How does a protein grip a surface crowded with negative charge? This site, on a DUF1902 domain-containing protein from Rhizobium, mixes glutamates and aspartates with hydrophobic side chains across helix, strand and loop. A binder must accommodate carboxylates that are costly to pull out of water. Nothing here is measured: every structure and effect is predicted.

Target: MTTIKRYQVEQHTACDGWTNTWTEEEGGETTLQTFSSRAEAMAALTEFLEDLRVAVEAGDMAETYHRADFRVRAVRSRAGVEA

Starting nanobody: QVQLVESGGGLVQAEGSLRLSCLVSGDTLGYLSMGWYRQAPGKQREFVARIFVDDSTNYADSVRGRFTISKDNSKKTLYLQMGSLQPEDTAVYYCRLRSFTTYWGQGTQVTVSS

Predicted complex (target, then binder):
């Protein structure tokens, strides 16, 4: 089985510990979201935390998350075959 | 179940304008931001513009001053007004809605001829 190194953002959860809670939906297909580099994953986490901060400040969301609840980790993923 | 459907793409002459629309259906309670991304052949999908829940906006440097992102919450529609179009803007444009799940539309083709 061919695998490639990818990166994901993980959230600390009470029940399952560190897990990737980020998914991606396109054309009805739902997959876990991963990134091709650590830099890309870190940028996505920064963007997500900025989105959260704006939502909390606007009163749309209670303050229930902060930076320490998230981390970037390398994972091995199945190499996709693009036809 | 969130669905995003883009429209408004097409063929336009350089220096022309287009307005893209993205109709959002399904329950979006608690979404964090919406945006537009684009992908030219042989390239990675790249950020174009993002609008936050407080209506503040962020743009890629390559489009700042030429493109305007906006939304109409009553119509559940996201817009991208594109002006001063150049051949380099040719791409498939995707609507994105961000929560813990990232939702993508099917894309709409924009082609700018010189």
């Amino acid at each position: 089985m061919t695998t490639i190194k990818r990166y994901q953002v993980e959230q600390h959860t009470a029940c399952d510990g560190w897990t990737n809670t980020w998914t991606e939906e396109e054309g009805g297909e739902t997959t876990l979201q991963t990134f091709s580099s650590r830099a890309e994953a870190m940028a996505a986490l920064t963007e997500f935390l900025e989105d959260l901060r704006v939502a909390v400040e606007a009163g749309d969301m209670a303050e229930t998350y902060h930076r320490a609840d998230f981390r970037v980790r390398a994972v091995r993923s199945r190499a996709g075959v693009e036809a | 179940q969130v669905q995003l459907v883009e429209s408004g793409g097409g063929l336009v002459q350089a220096e022309g304008s287009l307005r893209l629309s993205c109709l959002v259906s399904g329950d979006t309670l608690g979404y964090l931001s919406m945006g537009w991304y684009r992908q030219a052949p042989g390239k990675q999908r790249e950020f174009v513009a993002r609008i936050f829940v407080d209506d503040s906006t962020n743009y890629a440097d390559s489009v700042r001053g030429r493109f305007t992102i906006s939304k109409d919450n009553s119509k559940k529609t996201l817009y991208l007004q594109m002006g001063s179009l150049q051949p380099e803007d040719t791409a498939v444009y995707y609507c994105r809605l961000r929560s813990f799940t990232t939702y993508w539309g099917q894309g709409t083709q924009v082609t700018v001829s010189s």

Numbering runs sequentially along each chain, without antibody conventions. Initially, the binder's Arg50, Arg96 and Arg98 face the target's acidic helix, while its Leu32 and Phe100 rest against target Phe48. Binder Thr102 and Trp104 pair through their backbones with a target strand. This design is the first running best.

After L32P+F100S, the binder is predicted to lose much of its affinity. Binder Leu32 had covered target Phe48, Asp51, Leu52 and Met61, and Phe100 had covered target Phe48 and Tyr65. The mutant has no reliable pose, plausibly because both changes withdraw hydrophobic surface from one patch.

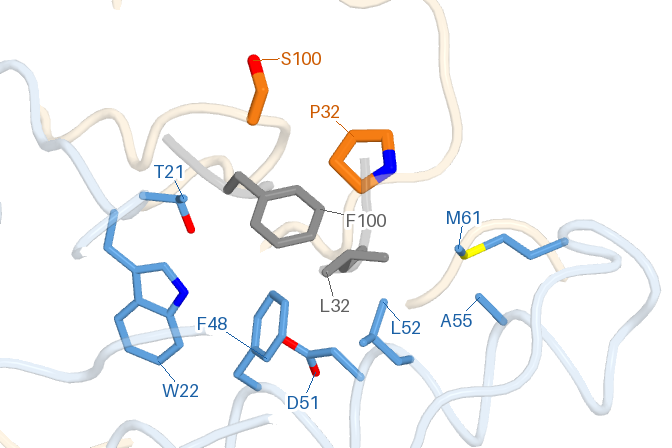
L32P+F100S near target Phe48, Leu52 and Met61, with old side chains gray, new ones orange and target residues blue. Dashes in these pictures mark polar contacts in a single prediction; some don't hold up in repeat predictions, and the text doesn't count them.

Comparing R96P+T102K with the running best gives the running best a large predicted advantage. Binder Arg96 had formed a salt bridge with target Glu47, and Thr102 backbone hydrogen bonds with target Thr23 and Glu25. No pose is dependable now. Proline removes the charge and may distort the base of CDR3.

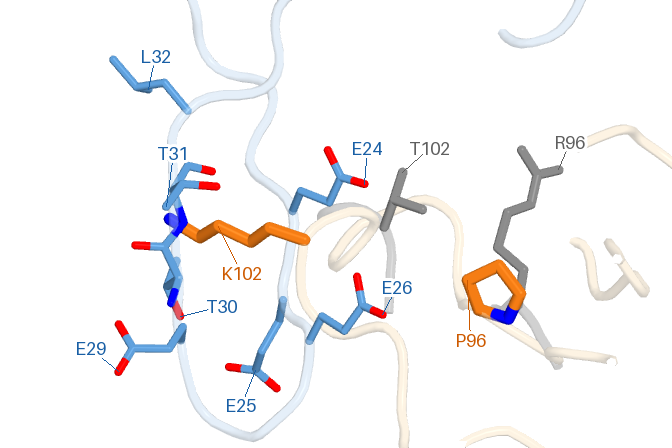
R96P+T102K laid onto the earlier design's pose, near target Glu24, Glu25 and Glu26.

When introduced into this binder, M34L+N58K improves predicted binding. Position 34 has no persistent target contact either way, but Lys58 reaches target Glu50 with a salt bridge that asparagine could not make. That is the likelier explanation, although neither change is tested alone. Both carry forward in the new running best.

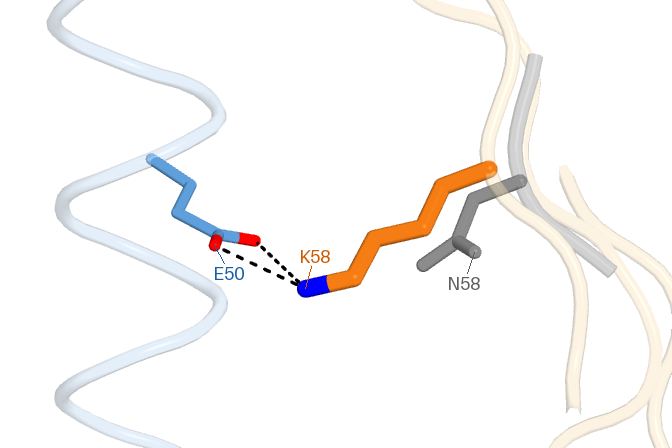
N58K beside target Glu50.

The binder with S33L+F52Y is a far weaker predicted hit than the running best. Binder Ser33 had hydrogen-bonded to target Asp51, and Phe52 had lain against target Glu50, Asp51 and Val54. The mutant's placement is uncertain. Leucine cannot supply that hydrogen bond, and both replacements may crowd the helix.

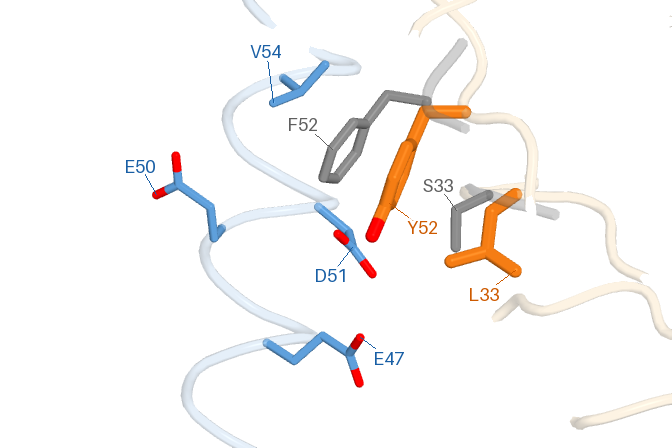
S33L+F52Y near target Glu47, Glu50, Asp51 and Val54.

After F100M+T102R, computed affinity falls below the running best. Binder Arg102 keeps the backbone pairing and adds a salt bridge to target Glu24 and a hydrogen bond to target Gln33. Met100, however, retains target Phe48 while losing Tyr65 and a backbone bond to Thr23. The new polar contacts apparently cannot repay losing the aromatic ring.

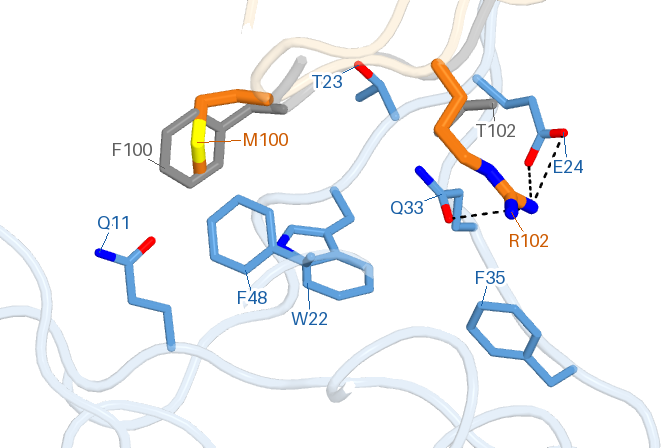
F100M+T102R among target Trp22, Thr23, Glu24, Gln33 and Phe48.

Between R96H+Y103D and the running best, predicted binding strongly favors the running best, and no credible pose emerges. Histidine, shorter and mostly neutral, is a poor substitute in binder Arg96's salt bridge to target Glu47. Aspartate may also repel target Glu25, against which Tyr103 had rested.

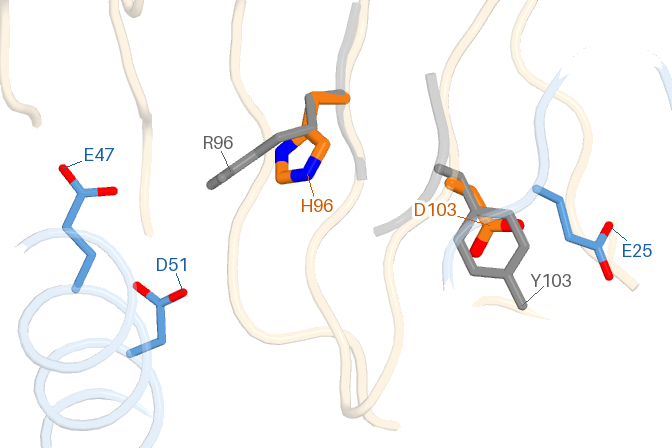
R96H+Y103D near target Glu25, Glu47 and Asp51.

Introducing R50Y+S99N severely impairs predicted binding and leaves the pose unresolved. Binder Arg50 had paired with the target's acidic cluster around Glu47 and Asp51, whereas Ser99 only grazed target Phe48. Losing the positive charge is therefore the more plausible cause.

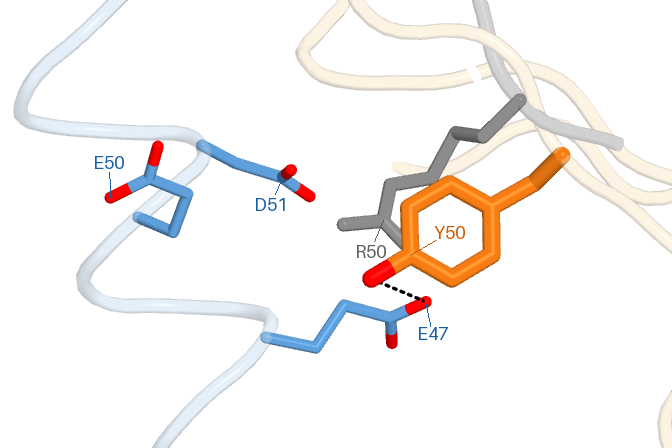
R50Y facing target Glu47, Glu50 and Asp51.

With L34M+F52K, the binder is a much weaker predicted hit. The restored Met34 remains without steady target contact. Binder Lys52 forms a salt bridge with target Asp51 but gives up phenylalanine's packing on target Glu50 and Val54. Binder Ser33 and Tyr37 also lose their hydrogen bonds to target Asp51 and Glu47. Even a complementary charge, it seems, can unsettle its neighbors.

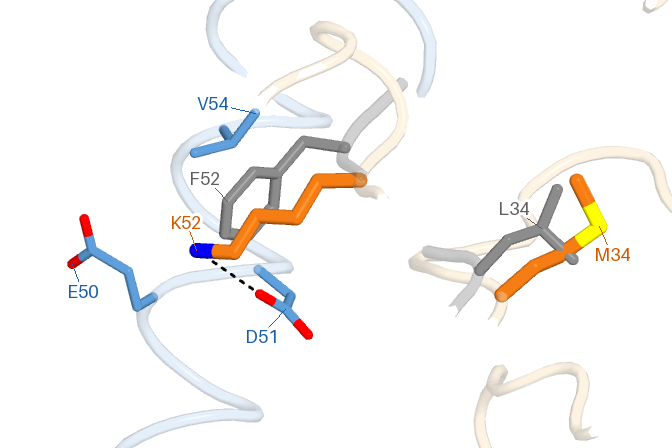
L34M+F52K with target Glu50, Asp51 and Val54.

After L29S+F52L, the binder shows a predicted gain in affinity. Position 29 makes no lasting target contact before or after. Binder Leu52 keeps target Asp51 and Val54 but releases Glu50, while binder Arg98 trades its Glu47 salt bridge for packing on target Trp22. A smaller hydrophobe may fit better, though the contacts do not settle which change helps. Both join the running best.

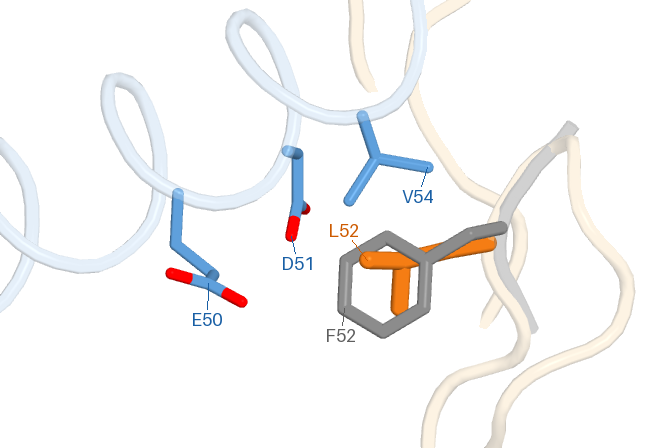
F52L beside target Glu50, Asp51 and Val54.

Set against the running best, S99L+T101S is at a predicted disadvantage. Binder Leu99 only brushes target Phe48, as serine did, and Ser101 preserves threonine's contacts with target Thr23. Binder Phe100, between them, loses its backbone bond to Thr23, suggesting a shift in the loop.

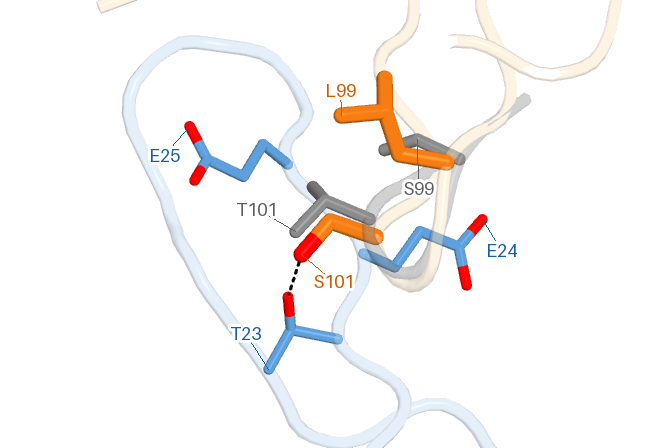
S99L+T101S near target Thr23, Glu24 and Glu25.

When introduced, R50N+T101G sharply weakens modelled binding. Binder Asn50 abandons arginine's salt bridges to target Glu47 and Asp51, and Gly101 loses the hydrogen bond to target Thr23. Polar contacts from binder Ser33, Arg96 and Phe100 disappear too, so the damage appears to span both helix and strand.

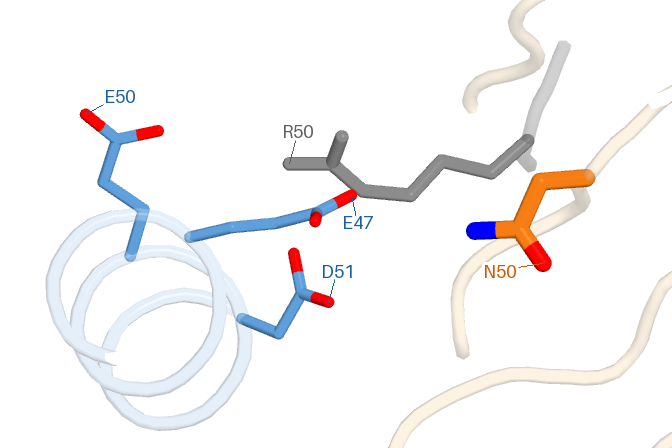
R50N facing target Glu47, Glu50 and Asp51.

The binder with D54N+Y103F is a predicted hit comparable to the running best, which stays unchanged. Binder Asn54 still touches target Val54, and Phe103 still lies against target Glu25. Neither the lost charge nor the lost hydroxyl seems essential.

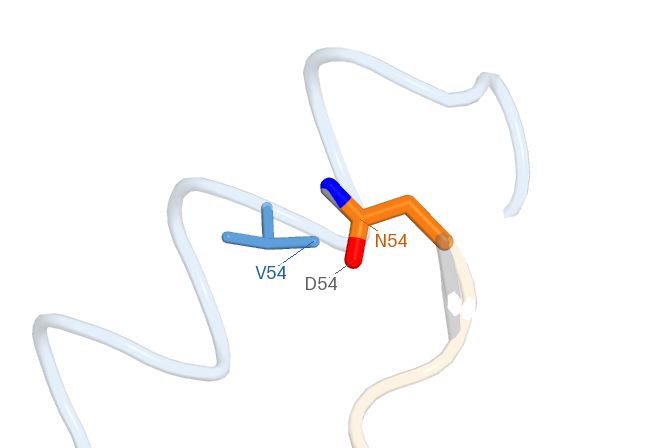
D54N beside target Val54.

After L32P+T101F, predicted affinity drops relative to the running best. Binder Pro32 stays on the hydrophobic patch but exchanges target Phe48 for Ala55. Phe101 touches target Thr23 without threonine's hydrogen bond. Either loss could matter. Since Pro32 permits a pose here, F100S may have contributed to the earlier collapse, although the backgrounds differ.

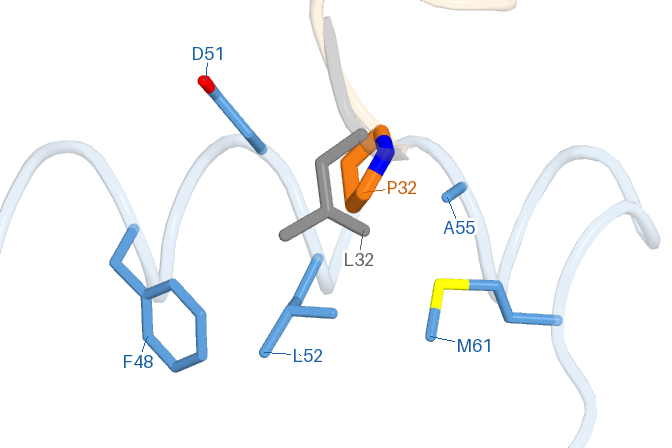
L32P among target Phe48, Asp51, Leu52, Ala55 and Met61.

For T101K+T102I versus the running best, the computed advantage goes to the running best. Binder Ile102 keeps the backbone pairing and adds packing on target Glu24. Lys101 gains a salt bridge to target Glu25 but leaves Thr23, and Phe100's backbone bond to Thr23 goes too. Holding the strand in place may matter more than adding an ion pair.

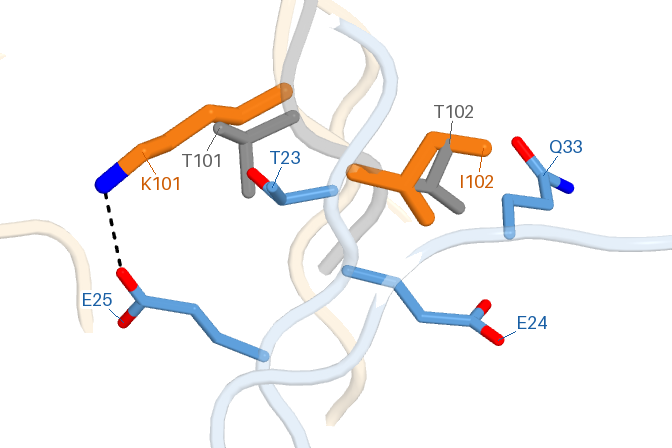
T101K+T102I along target Thr23, Glu24, Glu25 and Gln33.

Introducing L52Y+R98M greatly impairs predicted binding, leaving no trustworthy pose. Binder Leu52 had nestled against target Asp51 and Val54, and Arg98 against target Trp22. Tyrosine may fit poorly, while methionine removes a positive charge near an acidic surface. Their effects cannot be separated.

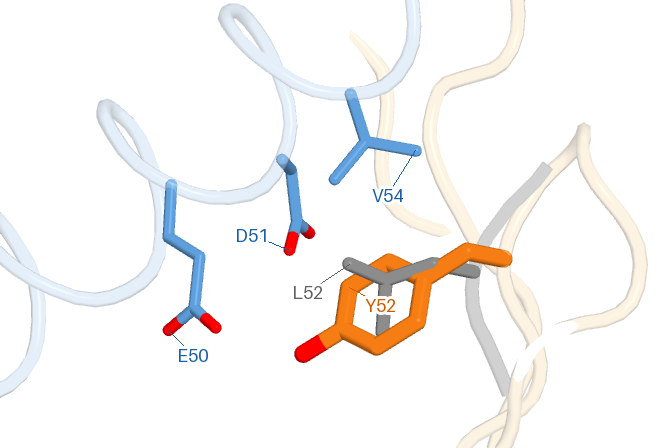
L52Y near target Glu50, Asp51 and Val54.

With R50P+T102P, the binder is a far weaker predicted hit, and its pose is undetermined. Proline cannot replace binder Arg50's salt bridges to target Glu47 and Asp51. It also lacks the backbone NH that would help position 102 pair with the target strand.

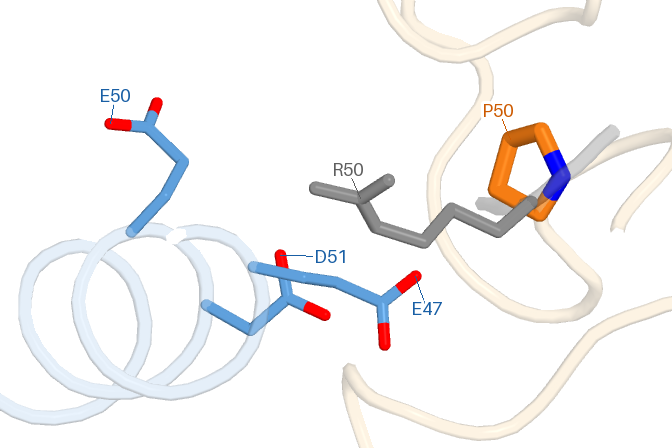
R50P laid onto the earlier design's pose, near target Glu47, Glu50 and Asp51.

The overall best carries L29S+M34L+F52L+N58K. It has a confidently modelled interface and is predicted to bind far better than the starting design.

Final nanobody: QVQLVESGGGLVQAEGSLRLSCLVSGDTSGYLSLGWYRQAPGKQREFVARILVDDSTKYADSVRGRFTISKDNSKKTLYLQMGSLQPEDTAVYYCRLRSFTTYWGQGTQVTVSS

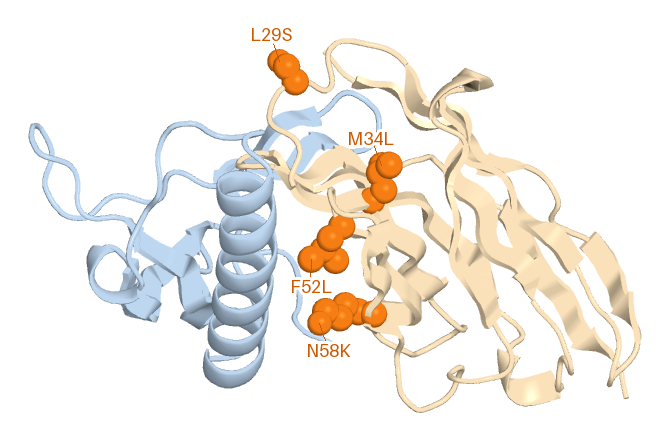
The final complex, with the target pale blue, the binder pale orange and side chains that differ from the start as orange spheres.

The predictions favor positive charge at particular places along the target's acidic helix: binder Arg50 against Glu47 and Asp51, Arg96 against Glu47, and Lys58 against Glu50. Binder Ser33 and Tyr37 support these with hydrogen bonds. Hydrophobic side chains suit the neighboring patches, with binder Leu32 and Phe100 around target Phe48 and a compact leucine at binder position 52 against target Val54. Along the target strand, the favored arrangement is Thr101 hydrogen-bonded to Thr23, with backbone pairing through binder positions 100, 102 and 104.

Binder positions 54 and 103 appear to tolerate conservative changes. The predictions discourage replacing Arg50 or Arg96, shrinking Phe100, placing tyrosine or lysine at position 52, and putting proline into the paired strand, though each inference comes from combined changes. On this acidic target, an added salt bridge looks useful only when the existing packing and hydrogen bonds survive it.